User: The target is an Rrf2 family transcriptional regulator from Caldisericota.

Target sequence: MVITSLEGYALRALVYIALKENKKASVSEIAEKNGISFSYILRICSTLREKGILESNKGRKGGYTLKRDPSTISLLEVVKAVGKDSIEIKCDFGKNKAANCYNIDCMLMPEWKKIKIKFNNLMSDIKLSNFIQGGLNASPANKGC

Starting antibody Fv, numbered sequentially along each chain: VH: QVQLQESGPGLVKPSETLSLTCTVSGFSVSDYSWHWVRQAPGKGLEWLGVINDQGETDYNTPFTSRLTISVDTSKNQFSLKLSSVTAADTAVYYCARNVLTTFDHWGQGTLVTVSS VL: EIVLTQSPDFQSVTPKEKVTITCRASQSVVFFLHWYQQKPDQSPKLLIKHATDLESGIPSRFSGSGSGTDFTLTINSLEAEDAATYYCQQSWKYPRTFGQGTKLEIK

A model of the two together, with the target as the first chain:
């Protein structure tokens, strides 16, 4: 399983918001403090709001807040919210780079499905609150939390 | 080493404005968020409000119309003004530094008595 | 507003005893619950941060546990200097709120 930069940015945004004193942050603040492009954070936050993980607040003090208790938000939920699918297993047979695991008679597919289920269960057991607690132990250079 | 010290008048008349200053040494006032907390004699702690490193404020609901928290970066100070005071505002007033959502440093506290 | 209710309000204790103070939140504060000690005529002092983390310089006889809505401060072998009022405080949501306090006295 590979956690991509997309899932990493979503987790960083969520942890950043949760460690904020007022539990609220704007897209520009998240982008600036985490070194991520504004347009990228904008899409991540919009997606997380659509999936019920964030809520937006209107007005001059607007921004995003966590909609749910982070002990109820799983790693799996975050990964699925910002990714297109669960863990993707990619087949690569030597020189034939176009040969993904597209063969419907693939003998390994039943076991790959079981492996995907096991990873999904593992990610479902890991909560956003675990990441928030880990963030509290981060470098002293993390000001403003 | 961070040190916080409250200063201001210890006696304020009813209907007037209570004004306090917290002087910060050891760190820049612009690097943290700063809070005011009070304690009526014999009572518990009550959170009043905050000013963050960007100058934004949040006040506890009963104080939103009477409370102003501000910062003076040139003097490394932040201040509290509470208007229209009554005897119920008699308390020890503390300033506090917030780090990772905790108050790790507190001033010594200053008693303000509201009396005619 | 999140209400924090401490128990007991007051406890007279003998040195060397184990003391337990509880704090119950009206809604989940995750682990954003902190404990402060206040001795007479002094400002509060941070003891335990984020439910379980001992602040630097605080004796190891102090410990914290809990999450969500139910939290406990424990003093494993009470010293005479631990006579004080103890407050829990939550930082999950504004307004920040404190418990009503627990006063510990010696004998």
């Amino acid at each position: 399983m590979v956690i991509t930069s997309l899932e990493g940015y979503a987790l960083r945004a969520l942890v950043y918001i949760a460690l904020k004193e007022n539990k609220k942050a704007s897209v520009s603040e998240i982008a600036e403090k985490n070194g991520i492009s504004f347009s990228y954070i904008l899409r991540i936050c919009s997606t997380l709001r659509e999936k019920g993980i964030l809520e937006s607040n209107k007005g001059r003090k607007g921004g995003y807040t966590l909609k749910r208790d982070p002990s109820t938000i799983s790693l799996l939920e975050v990964v699925k919210a910002v990714g297109k699918d669960s863990i993707e297993i990619k087949c690569d047979f030597g020189k034939n780079k176009a040969a993904n695991c597209y063969n419907i008679d693939c003998m390994l597919m039943p076991e790959w499905k079981k492996i995907k289920i096991k990873f999904n269960n593992l990610m479902s057991d890991i909560k956003l609150s675990n990441f928030i607690q880990g963030g509290l132990n981060a470098s002293p250079a993390n000001k403003g939390c | 080493q961070v040190q916080l010290q409250e200063s201001g008048p210890g006696l304020v008349k009813p209907s007037e404005t209570l004004s306090l200053t917290c002087t910060v040494s050891g760190f820049s006032v612009s690097d943290y968020s700063w809070h005011w907390v009070r304690q009526a004699p014999g009572k518990g702690l009550e959170w009043l409000g905050v000013i963050n490193d960007q100058g934004e404020t949040d006040y506890n609901t009963p104080f939103t119309s009477r409370l102003t928290i501000s910062v003076d970066t040139s003097k490394n100070q932040f201040s509290l003004k509470l208007s229209s005071v009554t005897a119920a505002d008699t308390a020890v007033y503390y300033c506090a530094r917030n780090v990772l959502t905790t108050f790790d440093h507190w001033g010594q506290g200053t008693l303000v008595t509201v009396s005619s | 507003e999140i209400v924090l209710t401490q128990s007991p309000d007051f406890q007279s204790v003998t040195p060397k005893e184990k003391v337990t103070i509880t704090c119950r939140a009206s809604q989940s504060v995750v682990f954003f619950l902190h404990w402060y000690q206040q001795k007479p005529d002094q400002s509060p002092k941070l003891l335990i941060k984020h439910a379980t983390d001992l602040e630097s310089g605080i004796p190891s006889r102090f410990s914290g546990s809990g999450s969500g809505t139910d939290f406990t401060l424990t003093i494993n072998s009470l010293e005479a200097e631990d006579a004080a009022t103890y407050y829990c405080q939550q930082s999950w949501k504004y307004p920040r709120t404190f418990g009503q306090g627990t006063k510990l006295e010696i004998k």

All structures and binding outcomes here are computed predictions, not laboratory measurements.

Could light F31→D boost binding to the target?

Model: No, it likely reduces binding. Light F31 lies against target S129, I132, Q133 and L136, and with aspartate there the complex has no reliable predicted arrangement. In this setting, a small charged group seems a poor substitute for a ring covering a partly hydrophobic surface.

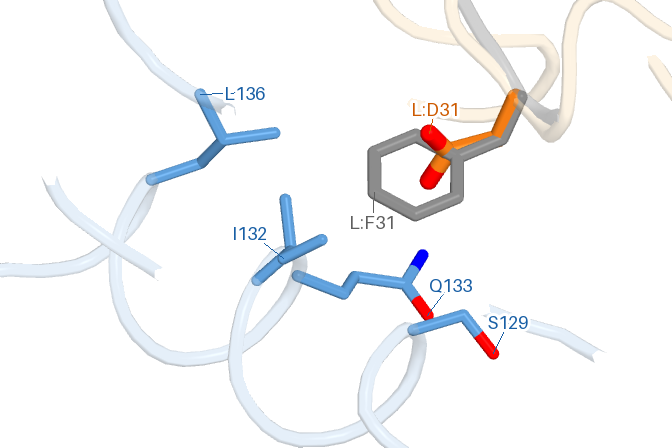
Light F31→D overlaid on the parent pose, with the old side chain gray, the new one orange, and target S129, I132, Q133 and L136 blue. Throughout, dashed lines are the polar contacts of just the one model drawn; only those that persist from model to model count as bonds in the text.

User: Does heavy V99→D/T102→N reduce affinity?

Model: Yes, predicted affinity decreases. Neither original CDR-H3 residue touches the target consistently, yet the variant cannot be placed with confidence. Direct contacts do not explain this, though the mutations may disturb the loop's shape.

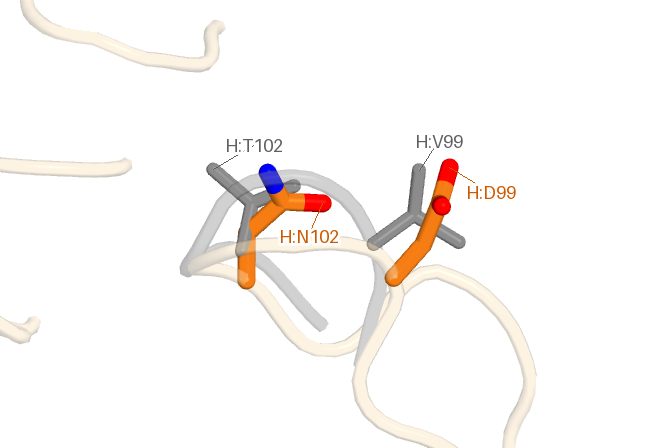
Heavy V99→D/T102→N, with no target residue near enough to draw.

User: Were the binder to carry heavy H35→R/N98→Y, how would it fare?

Model: Likely worse than the parent sequence. Heavy H35 hydrogen-bonds to target E21 and heavy N98 rests against it, whereas the variant finds no convincing fit. Arginine can pair with glutamate, but two larger side chains may overcrowd this site.

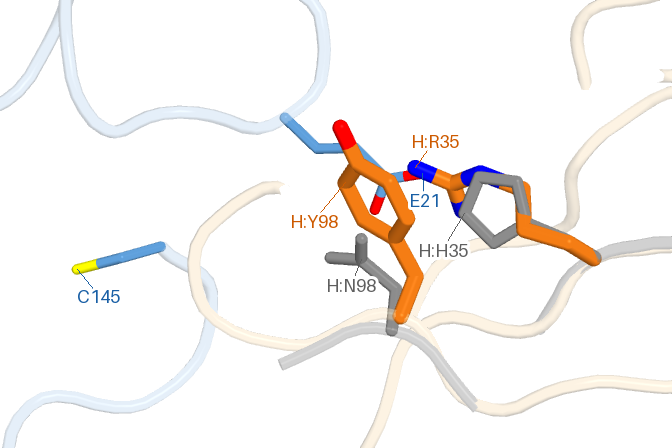
Heavy H35→R/N98→Y overlaid on the parent pose, with target E21 and C145.

User: Could heavy L100→Y strengthen binding?

Model: No, it likely weakens it. Heavy L100 makes a hydrophobic contact with target L136, and with tyrosine the binder's placement becomes uncertain. The longer, polar-tipped ring may not fit where leucine does.

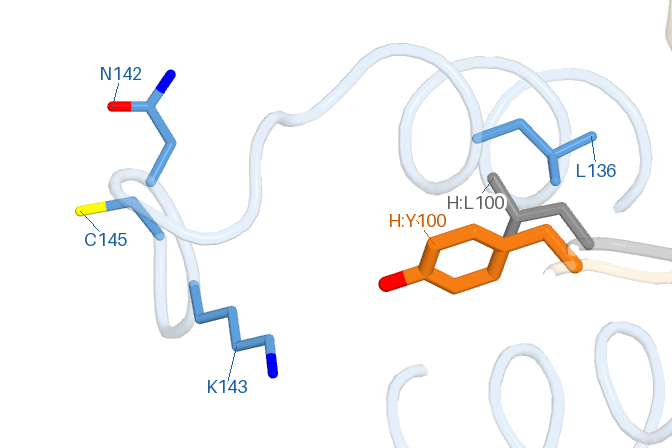
Heavy L100→Y near target L136, N142, K143 and C145.

User: Does light F31→T/W92→D lower affinity?

Model: Yes, modelled affinity falls. Light F31 covers the target helix around Q133, while light W92 lies against target K23 and P70. With both rings gone, no dependable pose emerges. Lost nonpolar contact is a plausible cause, but this step cannot apportion it.

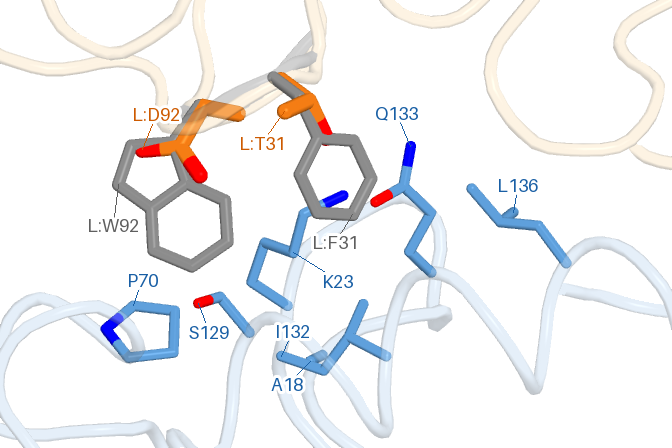
Light F31→T/W92→D overlaid on the parent pose, with target residues including K23, P70, Q133 and L136.

User: How would heavy V50→N with light D53→I compare with the parent sequence?

Model: Likely better, and both mutations carry forward. Heavy position 50 in CDR-H2 only grazes target E21 before and after. Light D53 in CDR-L2 has no consistent contact, while isoleucine just reaches target N137. An amide may suit the glutamate's surroundings, and isoleucine may offer the helix some nonpolar surface, but neither mutation is tested alone.

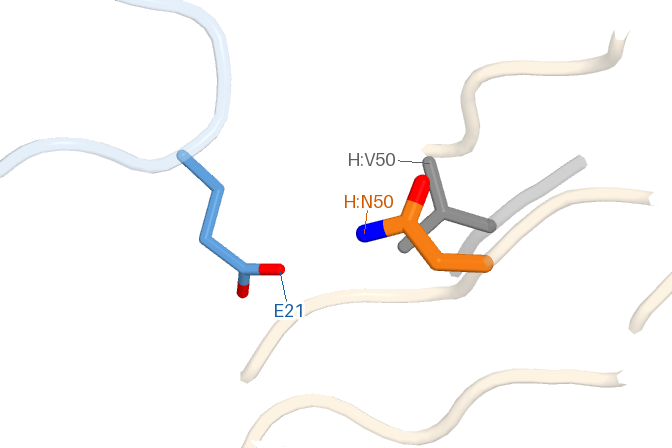
Heavy V50→N beside target E21.

User: Could heavy D58→L with light S28→I improve binding?

Model: No, binding likely declines. Heavy position 58 goes from brushing target N22 to resting on E21 and N22, while light position 28 loses its hydrogen bond to target D69. Contacts appear at target N137 and N142, but heavy S33 loses its hydrogen bond to target E21, heavy N98 its packing there, and light V30 its contact with target P70. The gains apparently do not cover the losses.

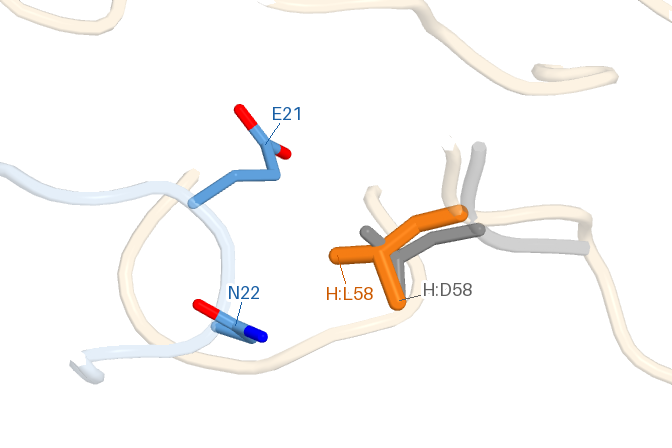
Heavy D58→L beside target E21 and N22.

User: Does light S28→T reduce affinity?

Model: No, predicted affinity is about steady, and the parent sequence keeps serine. Threonine only skims target D69, where serine forms a hydrogen bond. That bond therefore seems dispensable, and its loss alone probably does not explain the previous step.

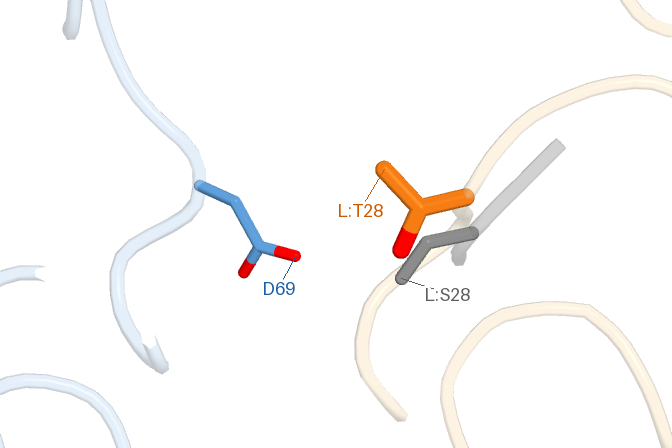
Light S28→T beside target D69.

User: Were the binder to carry light F32→L, how would it do?

Model: Likely worse than the parent sequence. The CDR-L1 ring sits against target L19 and I132, while leucine makes only glancing contact with target A18, K23 and L136, suggesting it fills the space less well. Heavy N50 gains a hydrogen bond to target E21, but heavy E56 comes near the similarly charged target E29.

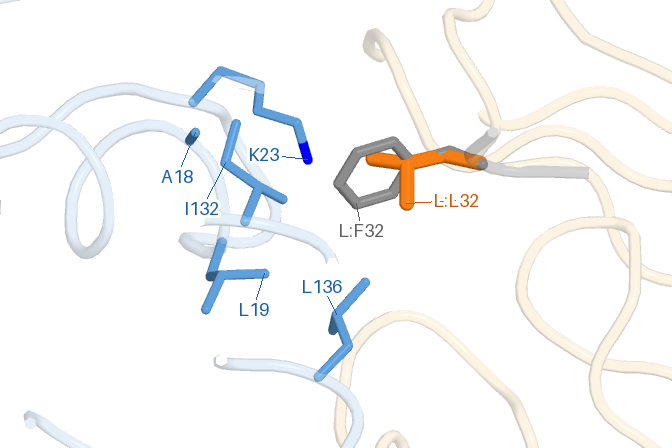
Light F32→L among target A18, L19, K23, I132 and L136.

User: Could heavy T101→M with light H50→N boost binding?

Model: No, binding likely stays level, and neither is kept. Heavy T101 hardly reaches target L19 and K23, whereas methionine settles against L19, K20 and E21. Meanwhile, asparagine gives up most of light H50's contact with target L136. A gain and a loss may cancel, or both may matter little.

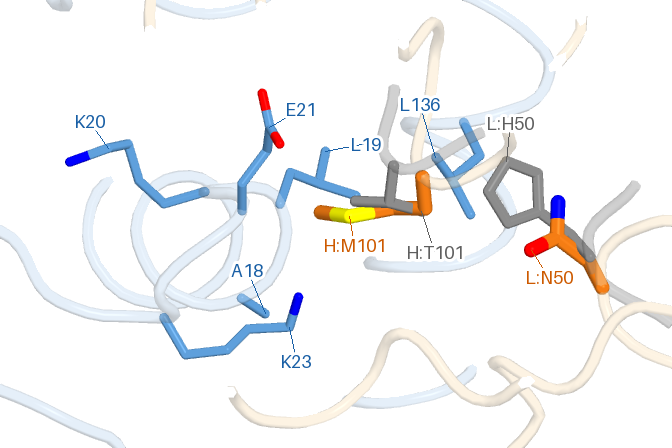
Heavy T101→M and light H50→N, with target residues including L19, K20, E21 and L136.

User: Does light W92→Q cost affinity?

Model: Yes, affinity is predicted to drop. The CDR-L3 tryptophan spans target K23 and P70, but glutamine merely brushes K23. Light F32 also trades target I132 for K23. A broad ring seems better suited to the proline and the lysine's hydrocarbon stem than a flexible amide is.

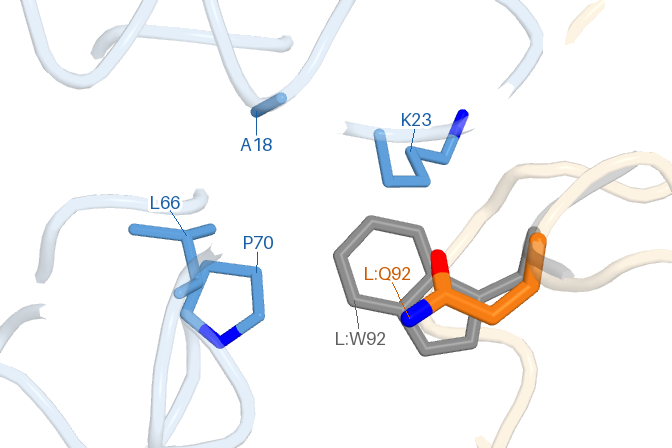
Light W92→Q near target A18, K23, L66 and P70.

User: How would the binder fare with heavy N98→S?

Model: Likely better, so this mutation joins the parent sequence. Asparagine both presses on target E21 and hydrogen-bonds to it, while serine keeps just the bond. Heavy S33 and H35 now pack against that glutamate, and heavy Q54 meets target E29, although heavy S33 and light Y94 lose their hydrogen bonds to target E21. The smaller donor may let the glutamate sit more snugly.

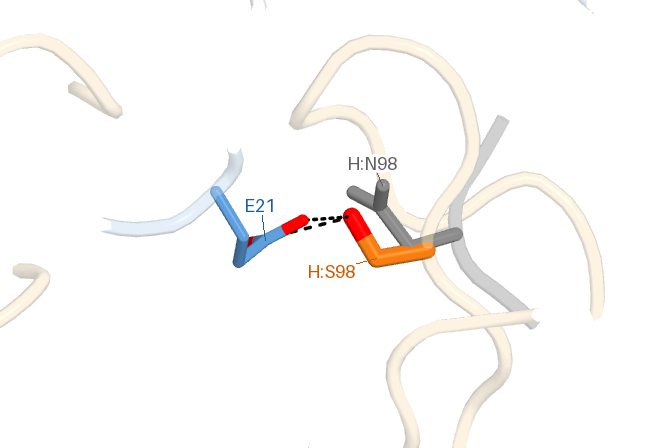
Heavy N98→S beside target E21.

User: Could heavy S98→Y tighten binding?

Model: No, it likely loosens it. Tyrosine leans on target E21 without serine's hydrogen bond. Heavy S33 and N50 gain bonds to that glutamate, but heavy S33 stops packing against it, heavy Q54 loses its contact with target E29, and heavy E56 its bond to target N22. Bulk here seems to unsettle the neighbouring contacts.

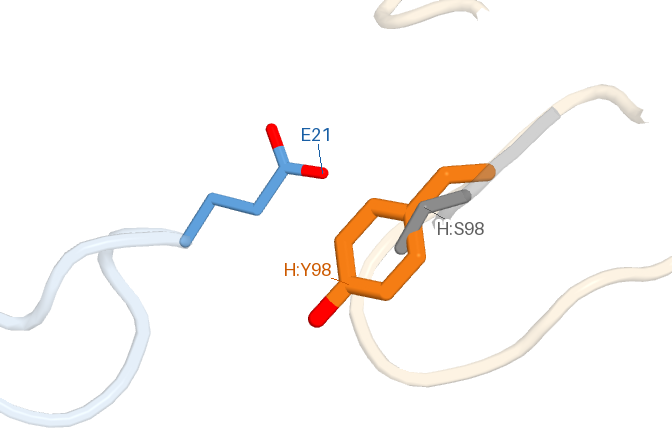
Heavy S98→Y beside target E21.

User: Does heavy D58→H reduce affinity?

Model: Yes, computed affinity decreases. Either residue only grazes target N22, so the local contact explains little. Elsewhere, packing is lost between heavy H35 and target E21, and between heavy Q54 and target E29, which suggests an indirect effect.

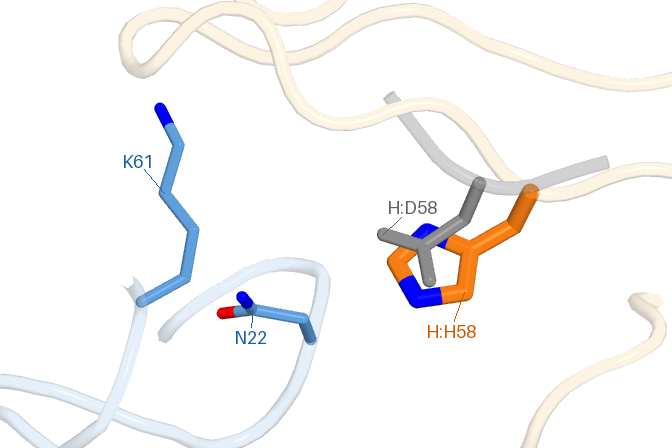
Heavy D58→H near target N22 and K61.

User: Were the binder to carry light F31→P/F32→L, how would it compare?

Model: Likely far worse than the parent sequence. Proline keeps target Q133 but gives up S129, I132 and L136, and light position 32 shifts from target L19 and K23 to L136. Heavy T101 gains packing on target E21 as heavy H35 loses it, and heavy L100 lets go of target L19 and L136. Light F32→L is already unfavourable alone in an earlier parent sequence, and proline may also distort CDR-L1.

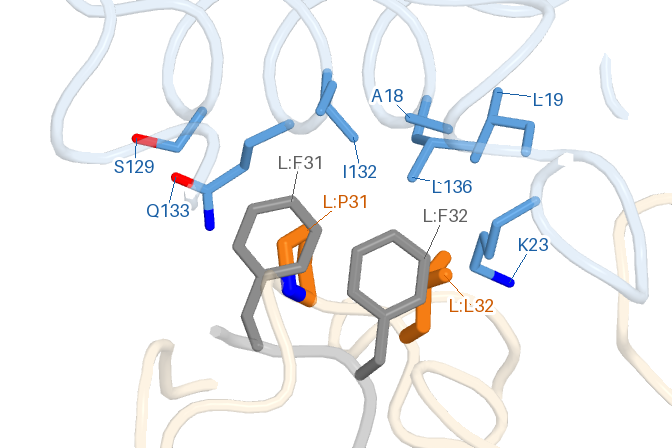
Light F31→P/F32→L, with target residues including L19, K23, Q133 and L136.

User: Could heavy N52→D with light F31→D boost binding?

Model: Yes, it likely does, and both enter the parent sequence. Heavy position 52 only skims target N22 either way. Light D31 retains just target Q133 from the ring's contacts, but light H50 gains a backbone hydrogen bond with that residue, light F32 reaches target A18, and heavy T101 meets target L19.

Light F31→D alone is unfavourable in the starting sequence, so its effect seems to depend on context. Heavy N52→D, the previously kept mutations, or both could make the difference.

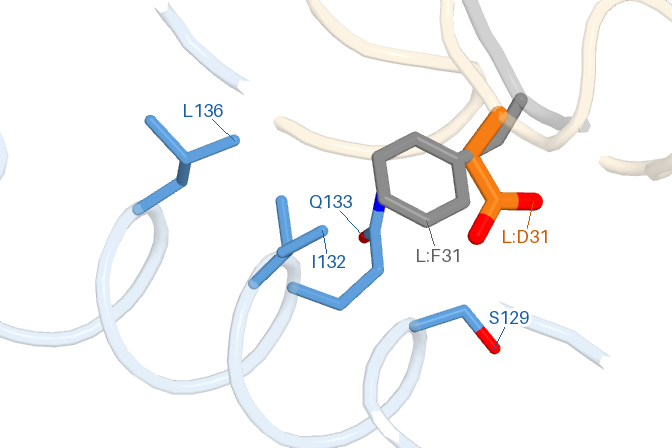
Light F31→D beside target S129, I132, Q133 and L136.

User: Does heavy H35→R/L100→I lower affinity?

Model: Yes, predicted affinity falls sharply. Heavy H35 hydrogen-bonds to target E21 and heavy L100 bridges target L19 and L136, while the variant has no trustworthy pose. Arginine may crowd the glutamate, and isoleucine's branching may spoil the hydrophobic fit. Both steps containing heavy H35→R fare worse, but neither isolates it.

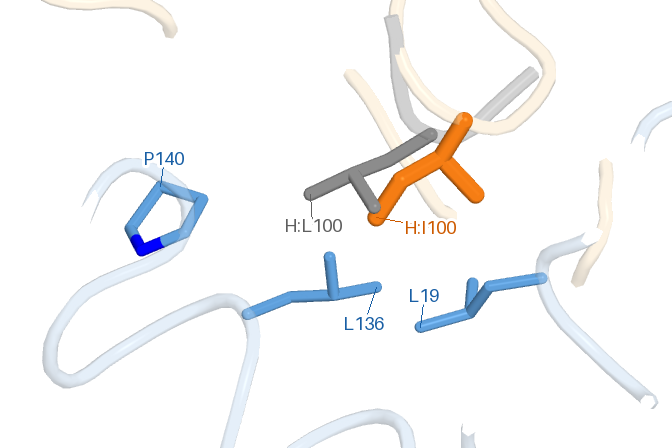
Heavy L100→I overlaid on the parent pose, with target L19, L136 and P140.

User: Which design ranks best overall?

Model: The one carrying heavy V50→N/N52→D/N98→S and light F31→D/D53→I. It is predicted to bind far better than the starting sequence, with moderate confidence in the modelled interface.

Its sequence: VH: QVQLQESGPGLVKPSETLSLTCTVSGFSVSDYSWHWVRQAPGKGLEWLGNIDDQGETDYNTPFTSRLTISVDTSKNQFSLKLSSVTAADTAVYYCARSVLTTFDHWGQGTLVTVSS VL: EIVLTQSPDFQSVTPKEKVTITCRASQSVVDFLHWYQQKPDQSPKLLIKHATILESGIPSRFSGSGSGTDFTLTINSLEAEDAATYYCQQSWKYPRTFGQGTKLEIK

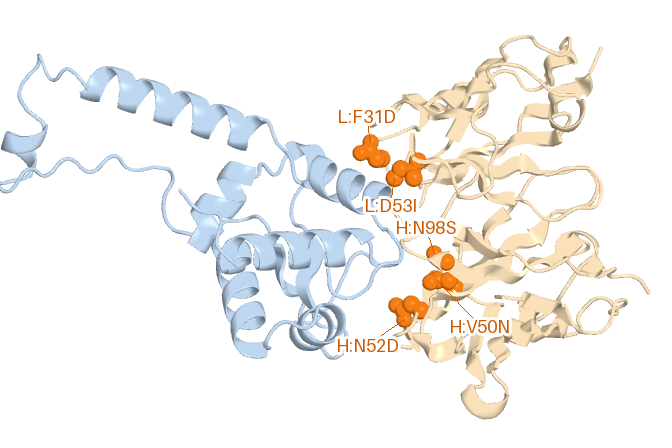
The whole final complex, with the target pale blue, the binder pale orange and side chains that differ from the start as orange spheres.

User: What does this target want from a binder?

Model: The predictions favor a close polar site around target E21, with hydrogen bonds from heavy H35 and S98, a salt bridge from light R96, and packing from heavy S33 and light Y94. At heavy position 98, a small hydrogen-bond donor does best among the residues tried. Nearby, heavy E56 bonds to target N22 and heavy D53 pairs with target K33.

They also favor nonpolar cover alongside that site: leucine at heavy 100 across target L19 and L136, an aromatic ring at light 32 against target A18, L19 and K23, and tryptophan at light 92 over target K23 and P70. Light D31, H50, T52 and I53 meet the target helix from Q133 to N137 with a mix of packing and hydrogen bonds.

The predictions argue against tyrosine at heavy 98 or 100, smaller replacements for the rings at light 32 and 92, and histidine at heavy 58. Arginine at heavy 35, proline at light 31 and heavy V99→D/T102→N are suspect on the evidence of paired mutations only. Aspartate at light 31 is supported only together with the other kept mutations.